A nanobody against a STAS/SEC14 domain-containing protein

The target is a STAS/SEC14 domain-containing protein from Pontibacter, and the sequence shown may be one domain of it. Its site is formed mainly by two helical stretches, bordered by strands and a loop near the N-terminus.

Target sequence: MKKELRNCDDEVYFTVETDAQNGWIRGCWYGIVPIEQIKSASLLYVDCLQRSPYTKILSDIRYLKSSFLDANDWLERVCLAPAVQAGLTSFAYLIPEDFTDKLAVEDFCRRAQGSFRVHIYDNEDDAVEWLKGCK

Starting nanobody: EVQLVESGGGLVQAGGFLRLSCELRGSTLSSSNMAWFRQAPGKEREFVAGMLGNIGLNEFVKGRFTISRDNAKSTVYLQMSSLKPEDTAIYFCARWRIDYSSSSGFVIDYWGRGTQVTVSS

Folding the sequences together gives this model.
Amino acid sequence: MKKELRNCDDEVYFTVETDAQNGWIRGCWYGIVPIEQIKSASLLYVDCLQRSPYTKILSDIRYLKSSFLDANDWLERVCLAPAVQAGLTSFAYLIPEDFTDKLAVEDFCRRAQGSFRVHIYDNEDDAVEWLKGCK
Amino acid sequence: EVQLVESGGGLVQAGGFLRLSCELRGSTLSSSNMAWFRQAPGKEREFVAGMLGNIGLNEFVKGRFTISRDNAKSTVYLQMSSLKPEDTAIYFCARWRIDYSSSSGFVIDYWGRGTQVTVSS
């Protein structure tokens, strides 16, 4: 299963797909993504969790070119409990090596404490290894 | 033909409670995303609570309003407690979907006609 979200210029800003070989959901973010589009993509993560047997997310933000810090309050209020109810237990961020949005990721991790595990990696192999070790 | 039929509104004193109902006709509730919105006079329609499938989204009015569903009755509920005068509004049921095309990511497929909730001091 694979789904795409596109902006008004018909550019893909988010993709989500099930990775049956590894047993998780992979999301990929691209470009400048305004807060309303972050909300839509985050609900799509929850929808995918609800419709699949998987409890793990690999969230690839290596190509995201905007901050999501301002969306974190809404994500905490609206999406965290639903994500847990849908089965989420383990969430890995895959960040670029020159990552500049540390505040958004750290703030999200703080808000998610007690709901599900969030780990951050700048290397895909490390993120994959961690997710494979989660049960 | 899909129809959304709200009921349960009325006049209630501050501190009171109401349960709004929304019956979905002409479609299957268990496969539908549902929401409640409200609109006070002179204000824009605002999201109150929603369901993504069977999963409740958000307690917009934090701990006072709870959304639920009964698939056998094809009905979605909004349980409203500790009501305040600022909760006075027309409450609308809606069916929505994630928009996979280009614009906002969300589309309201159908709106109900609304039910009035009036909270007196």

In the starting binder's CDR2 loop, Leu52 rests on target Val46 and Asp47, while Ile55 and Leu57 cover a patch around target Pro82. In CDR3, Ile98 meets target Leu43 and Leu44, and Tyr100 reaches target Lys3 and Leu5. All structures and outcomes here come from computation, and none from an assay. Each mutant is compared with its parent sequence, the best design at that point.

The predicted verdict on p.Gly53Thr with p.Asn58Tyr in the binder is weaker binding. In the parent's CDR2, Gly53 grazes target Gln50 and Asn58 lies against target Val78. Both replacements add bulk, but the mutant cannot be placed reliably, and neither can be blamed alone.

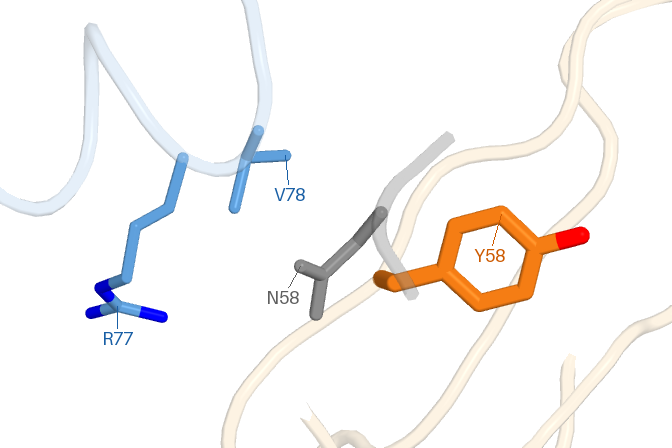
Binder p.Asn58Tyr beside target Arg77 and Val78, with the old side chain gray, the new one orange and target residues blue. The close-ups each come from a single predicted structure, whose polar contacts are dashed; the description keeps to bonds found in a majority of the models.

The p.Leu52Ile form of the binder is predicted to grip the target more tightly. Leu52 contacts target Val46 and Asp47 and makes a backbone hydrogen bond to Gln50, whereas Ile52 keeps only Asp47. The pose shifts, however: binder Ile98 gains target Asp47, binder Tyr100 gains target Val16 while losing its hydrogen bond to Lys3, and binder Ser103 forms a backbone hydrogen bond to target Tyr13. The benefit may therefore come from reseating CDR3. Ile52 enters the parent sequence.

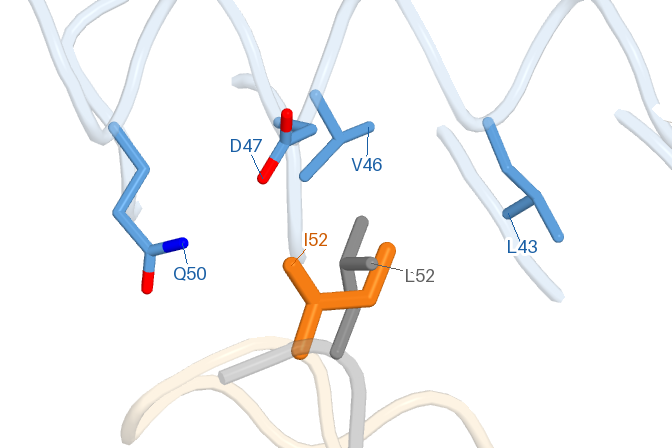
Binder p.Leu52Ile among target Leu43, Val46, Asp47 and Gln50.

Against the target, the p.Asn54Arg mutant is predicted to perform far worse than the parent sequence. Asn54 in CDR2 makes a backbone hydrogen bond to target Gln50, and the mutant has no dependable pose. Arginine may disturb a loop geometry on which this particular parent relies.

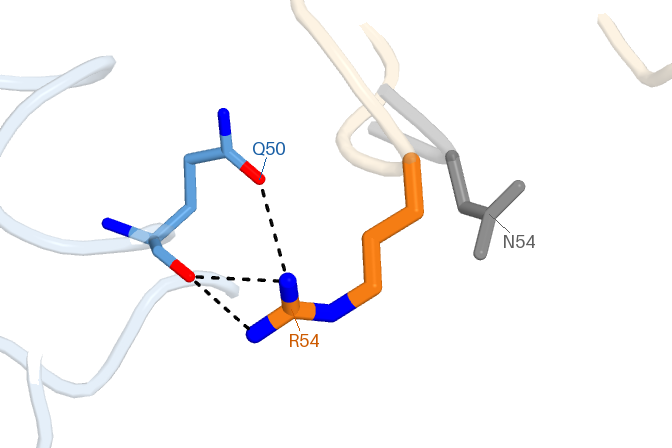
Binder p.Asn54Arg near target Gln50.

The p.Tyr100Leu mutant is expected to bind far less avidly than the parent sequence. Binder Tyr100 spans target Lys3, Leu5, Val16 and Leu44, bridging strands and helix. No convincing complex emerges with leucine, which is hydrophobic but probably lacks the reach and broad face of tyrosine.

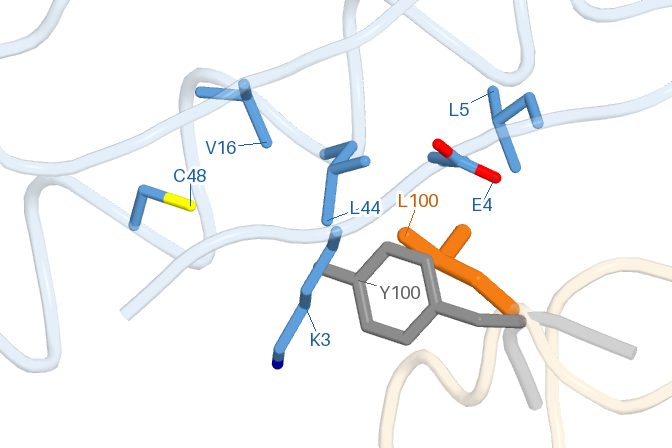
Binder p.Tyr100Leu with target Lys3, Leu5, Val16 and Leu44.

With p.Phe106Met, the modelled binder appears to bind much less tightly. Phe106 in CDR3 leans on target Ser40, and the mutant's position is uncertain. That contact hardly explains so large a loss, although the rigid ring may also help to shape the loop.

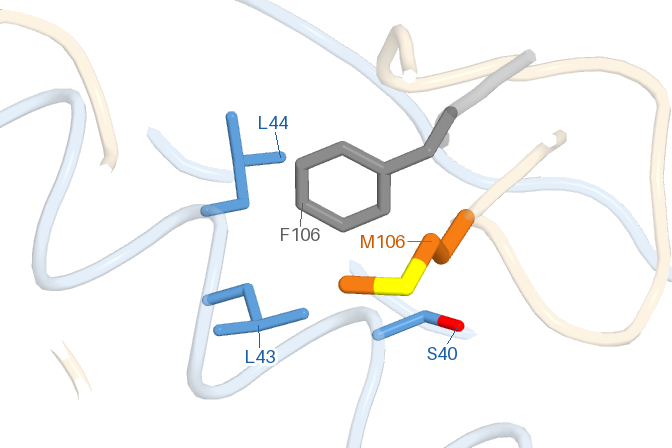
Binder p.Phe106Met beside target Ser40, Leu43 and Leu44.

Adding p.Ser103Gln and p.Ser104Tyr to the binder is predicted to make binding tighter. These CDR3 serines make backbone hydrogen bonds to target Tyr13 and Ser40, respectively, and both bonds survive. Gln103 adds contact with target Asn7 and a hydrogen bond to Gln37, while Tyr104 lies across target Glu36, Gln37 and Ser40. The larger side chains seem to reach surface that serine leaves uncovered. Both are carried forward, with their separate contributions unresolved.

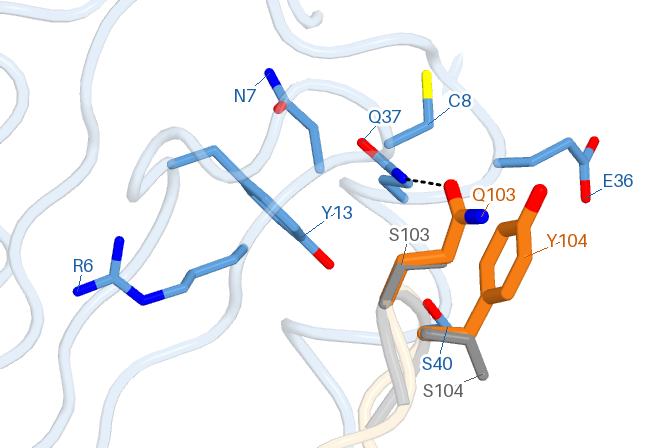
Binder p.Ser103Gln and p.Ser104Tyr with target Asn7, Tyr13, Glu36, Gln37 and Ser40.

For p.Tyr100Leu with p.Tyr104Ser, the computed verdict is much weaker binding. The binder gives up one ring against the target's strands and another against the helix around Gln37, and no reliable pose remains. Leucine at 100 has already proved costly alone, so the reversion's share is unknown.

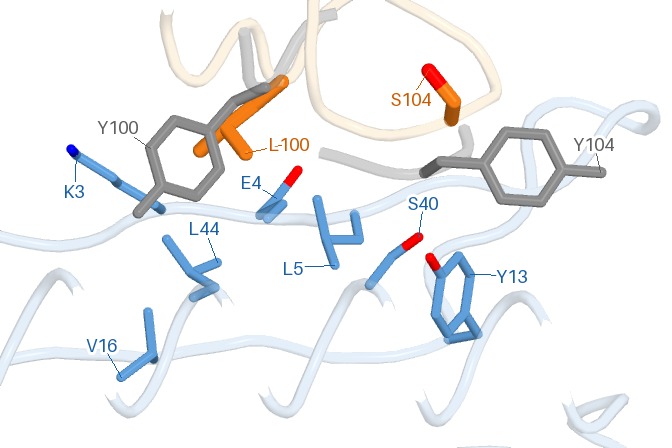
Binder p.Tyr100Leu and p.Tyr104Ser with target Lys3, Leu5, Tyr13, Val16, Ser40 and Leu44.

The p.Asn54Arg form of the current parent is predicted to grip the target about as tightly as that parent. Binder Asn54 now only brushes target Gln50 and Gln85, and arginine brushes Gln85 alone. The earlier hydrogen bond is no longer there to lose, which may explain why a once damaging mutation is tolerated. The parent sequence stays unchanged.

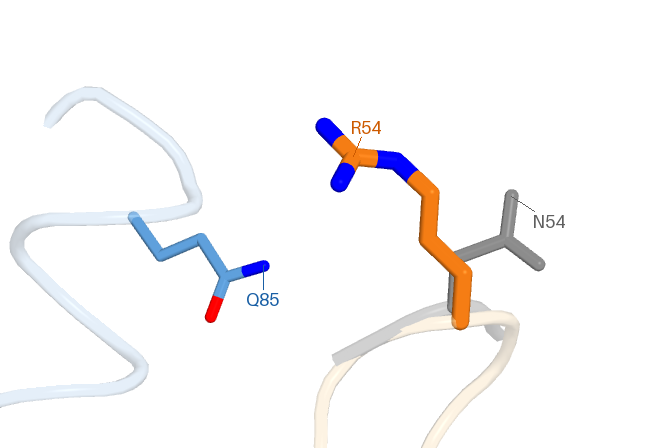
Binder p.Asn54Arg near target Gln85.

Against the target, the p.Tyr104Val mutant is computed to perform far worse than the parent sequence. Tyrosine covers target Glu36, Gln37 and Ser40, whereas the valine mutant cannot be positioned with confidence. A short, branched side chain probably cannot span this polar helix surface as a flat ring does.

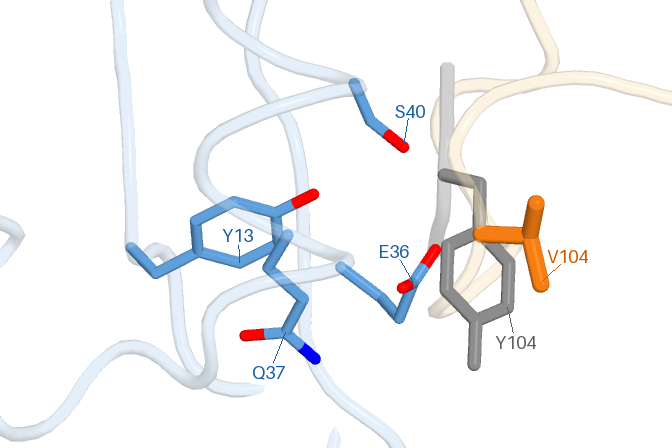
Binder p.Tyr104Val beside target Tyr13, Glu36, Gln37 and Ser40.

The mutant carrying p.Gly53Arg and p.Phe106Tyr is expected to bind less avidly than the parent sequence. Where glycine skims target Gln50, binder Arg53 presses against target Arg51, bringing two positive charges together. Binder Tyr106 retains the contact with target Ser40, but binder Tyr104 loses its packing against target Glu36 and Ser40. Repulsion is a plausible cause, though either mutation could contribute.

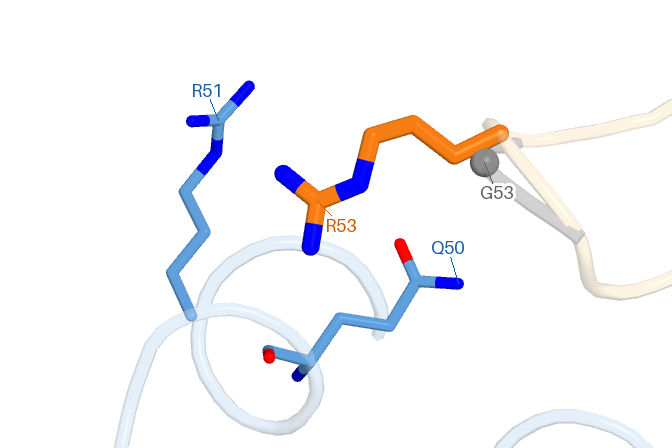
Binder p.Gly53Arg beside target Gln50 and Arg51.

With p.Ile55Leu and p.Phe106Arg, the binder is modelled as binding far less tightly. Ile55 sits among target Gln50, Pro82, Gln85 and Ala86, and Phe106 meets target Ser40. One mutation moves a branch point and the other trades a ring for a charge. The resulting pose is uncertain, and the two effects cannot be separated.

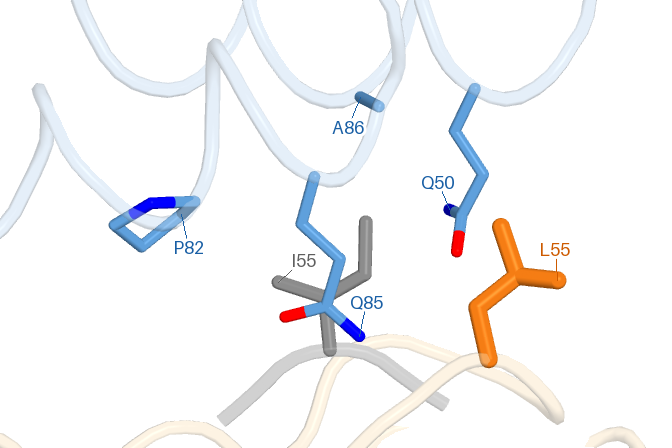
Binder p.Ile55Leu, laid onto the parent's pose, with target Gln50, Pro82, Gln85 and Ala86.

Adding p.Tyr100His and p.Phe106Ile is expected to make binding much weaker. Histidine offers a smaller, more polar ring to the patch around target Leu5, Val16 and Leu44, and isoleucine removes the ring beside target Ser40. Either could matter, and there is no trustworthy complex to inspect.

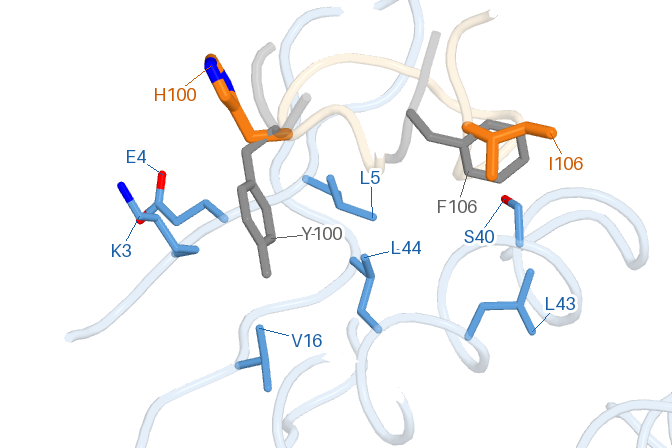
Binder p.Tyr100His and p.Phe106Ile, laid onto the parent's pose, with target Leu5, Val16, Ser40 and Leu44.

The predicted verdict on p.Leu57Ala with p.Gly105Arg is a large loss of binding. Binder Leu57 fits against hydrophobic target Leu43, Val78 and Pro82, while binder Gly105 lies just within reach of target Leu5 and Leu44. Alanine may leave a gap and arginine may crowd CDR3, but the mutant yields no clear pose to support either idea.

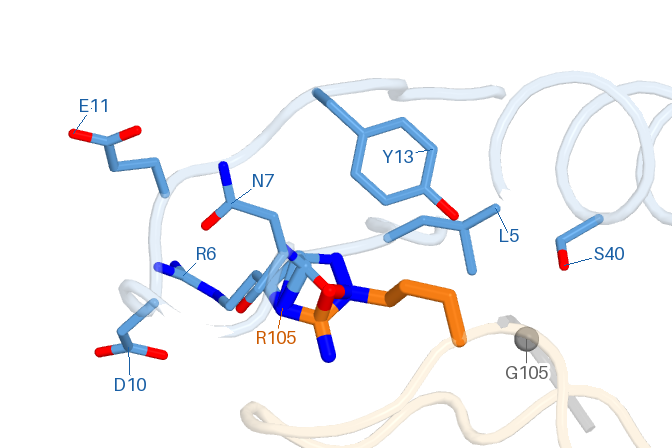
Binder p.Gly105Arg with target Leu5, Arg6, Asn7, Tyr13 and Ser40.

The form bearing p.Tyr100Ile and p.Phe106Tyr is predicted to grip far less tightly. Its placement is unreliable, so the fate of the parent's contacts around target Leu5 and Ser40 is unknown. Binder Tyr106 allows a defined pose in an earlier mutant, which directs suspicion toward position 100 without proving the case.

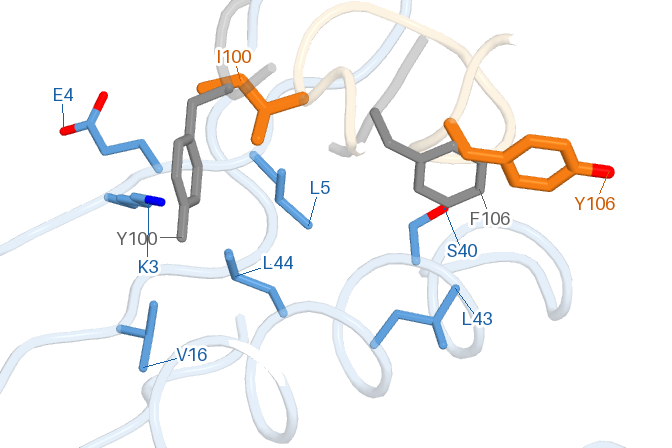
Binder p.Tyr100Ile and p.Phe106Tyr with target Lys3, Leu5, Val16, Ser40 and Leu44.

Against the target, the mutant combining p.Asn54Arg and p.Gly56Phe is predicted to perform better than the parent sequence. Binder position 54 only grazes target Gln50 and Gln85, before and after. Gly56 lightly touches target Pro82, and Phe56 adds a similarly faint touch on target Gln85. Since Arg54 alone makes little difference in this parent, the gain appears to need Phe56, perhaps in partnership with it, although these marginal contacts do not explain why. Both mutations are kept.

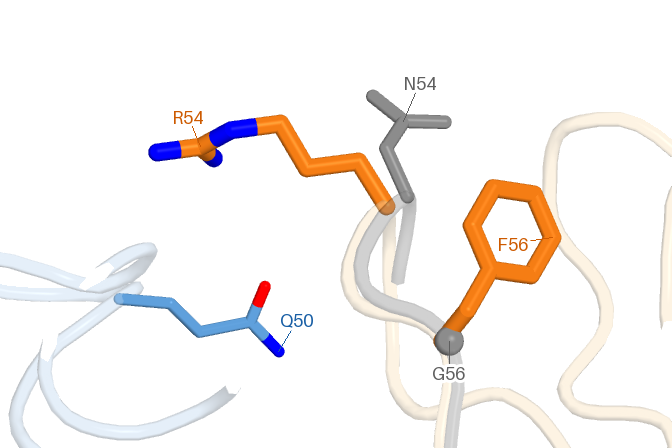
Binder p.Asn54Arg and p.Gly56Phe near target Gln50.

The best design overall carries p.Leu52Ile, p.Asn54Arg, p.Gly56Phe, p.Ser103Gln and p.Ser104Tyr. It is predicted to bind far better than the starting nanobody, through a confidently modelled interface.

Final nanobody: EVQLVESGGGLVQAGGFLRLSCELRGSTLSSSNMAWFRQAPGKEREFVAGMIGRIFLNEFVKGRFTISRDNAKSTVYLQMSSLKPEDTAIYFCARWRIDYSSQYGFVIDYWGRGTQVTVSS

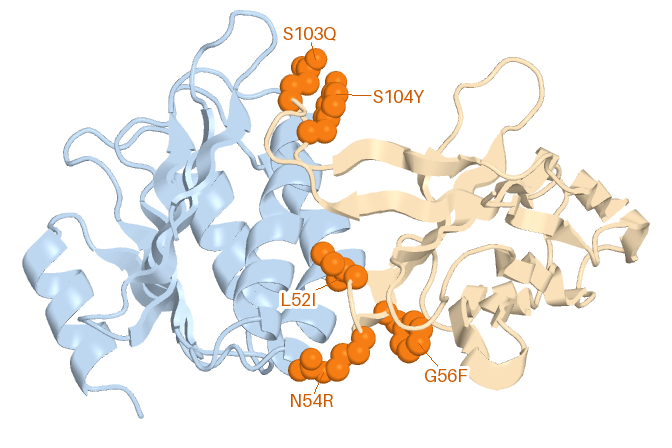
The whole final complex, with the target pale blue, the binder pale orange and side chains that differ from the start as orange spheres.

For this target, the predictions favor a binder whose CDR3 presents aromatic rings: Tyr100 against target Lys3, Leu5, Val16 and Leu44, Tyr104 along target Glu36, Gln37 and Ser40, and Phe106 beside target Ser40. Binder Gln103 complements them with hydrogen bonds to target Tyr13 and Gln37. In CDR2, the favored design uses branched hydrophobic side chains, with Ile52 on target Asp47 and Ile55 and Leu57 around target Pro82, although the last two are never varied alone. Binder Glu59, also untested, forms hydrogen bonds to target Trp74 and Arg77, and the rim accommodates binder Arg54 with Phe56.

The predictions disfavor nonaromatic replacements at binder positions 100, 104 and 106. More tentatively, because the evidence comes from paired mutations, they argue against shortening binder Leu57, enlarging binder Gly53 or Gly105, and placing a positive charge next to target Arg51.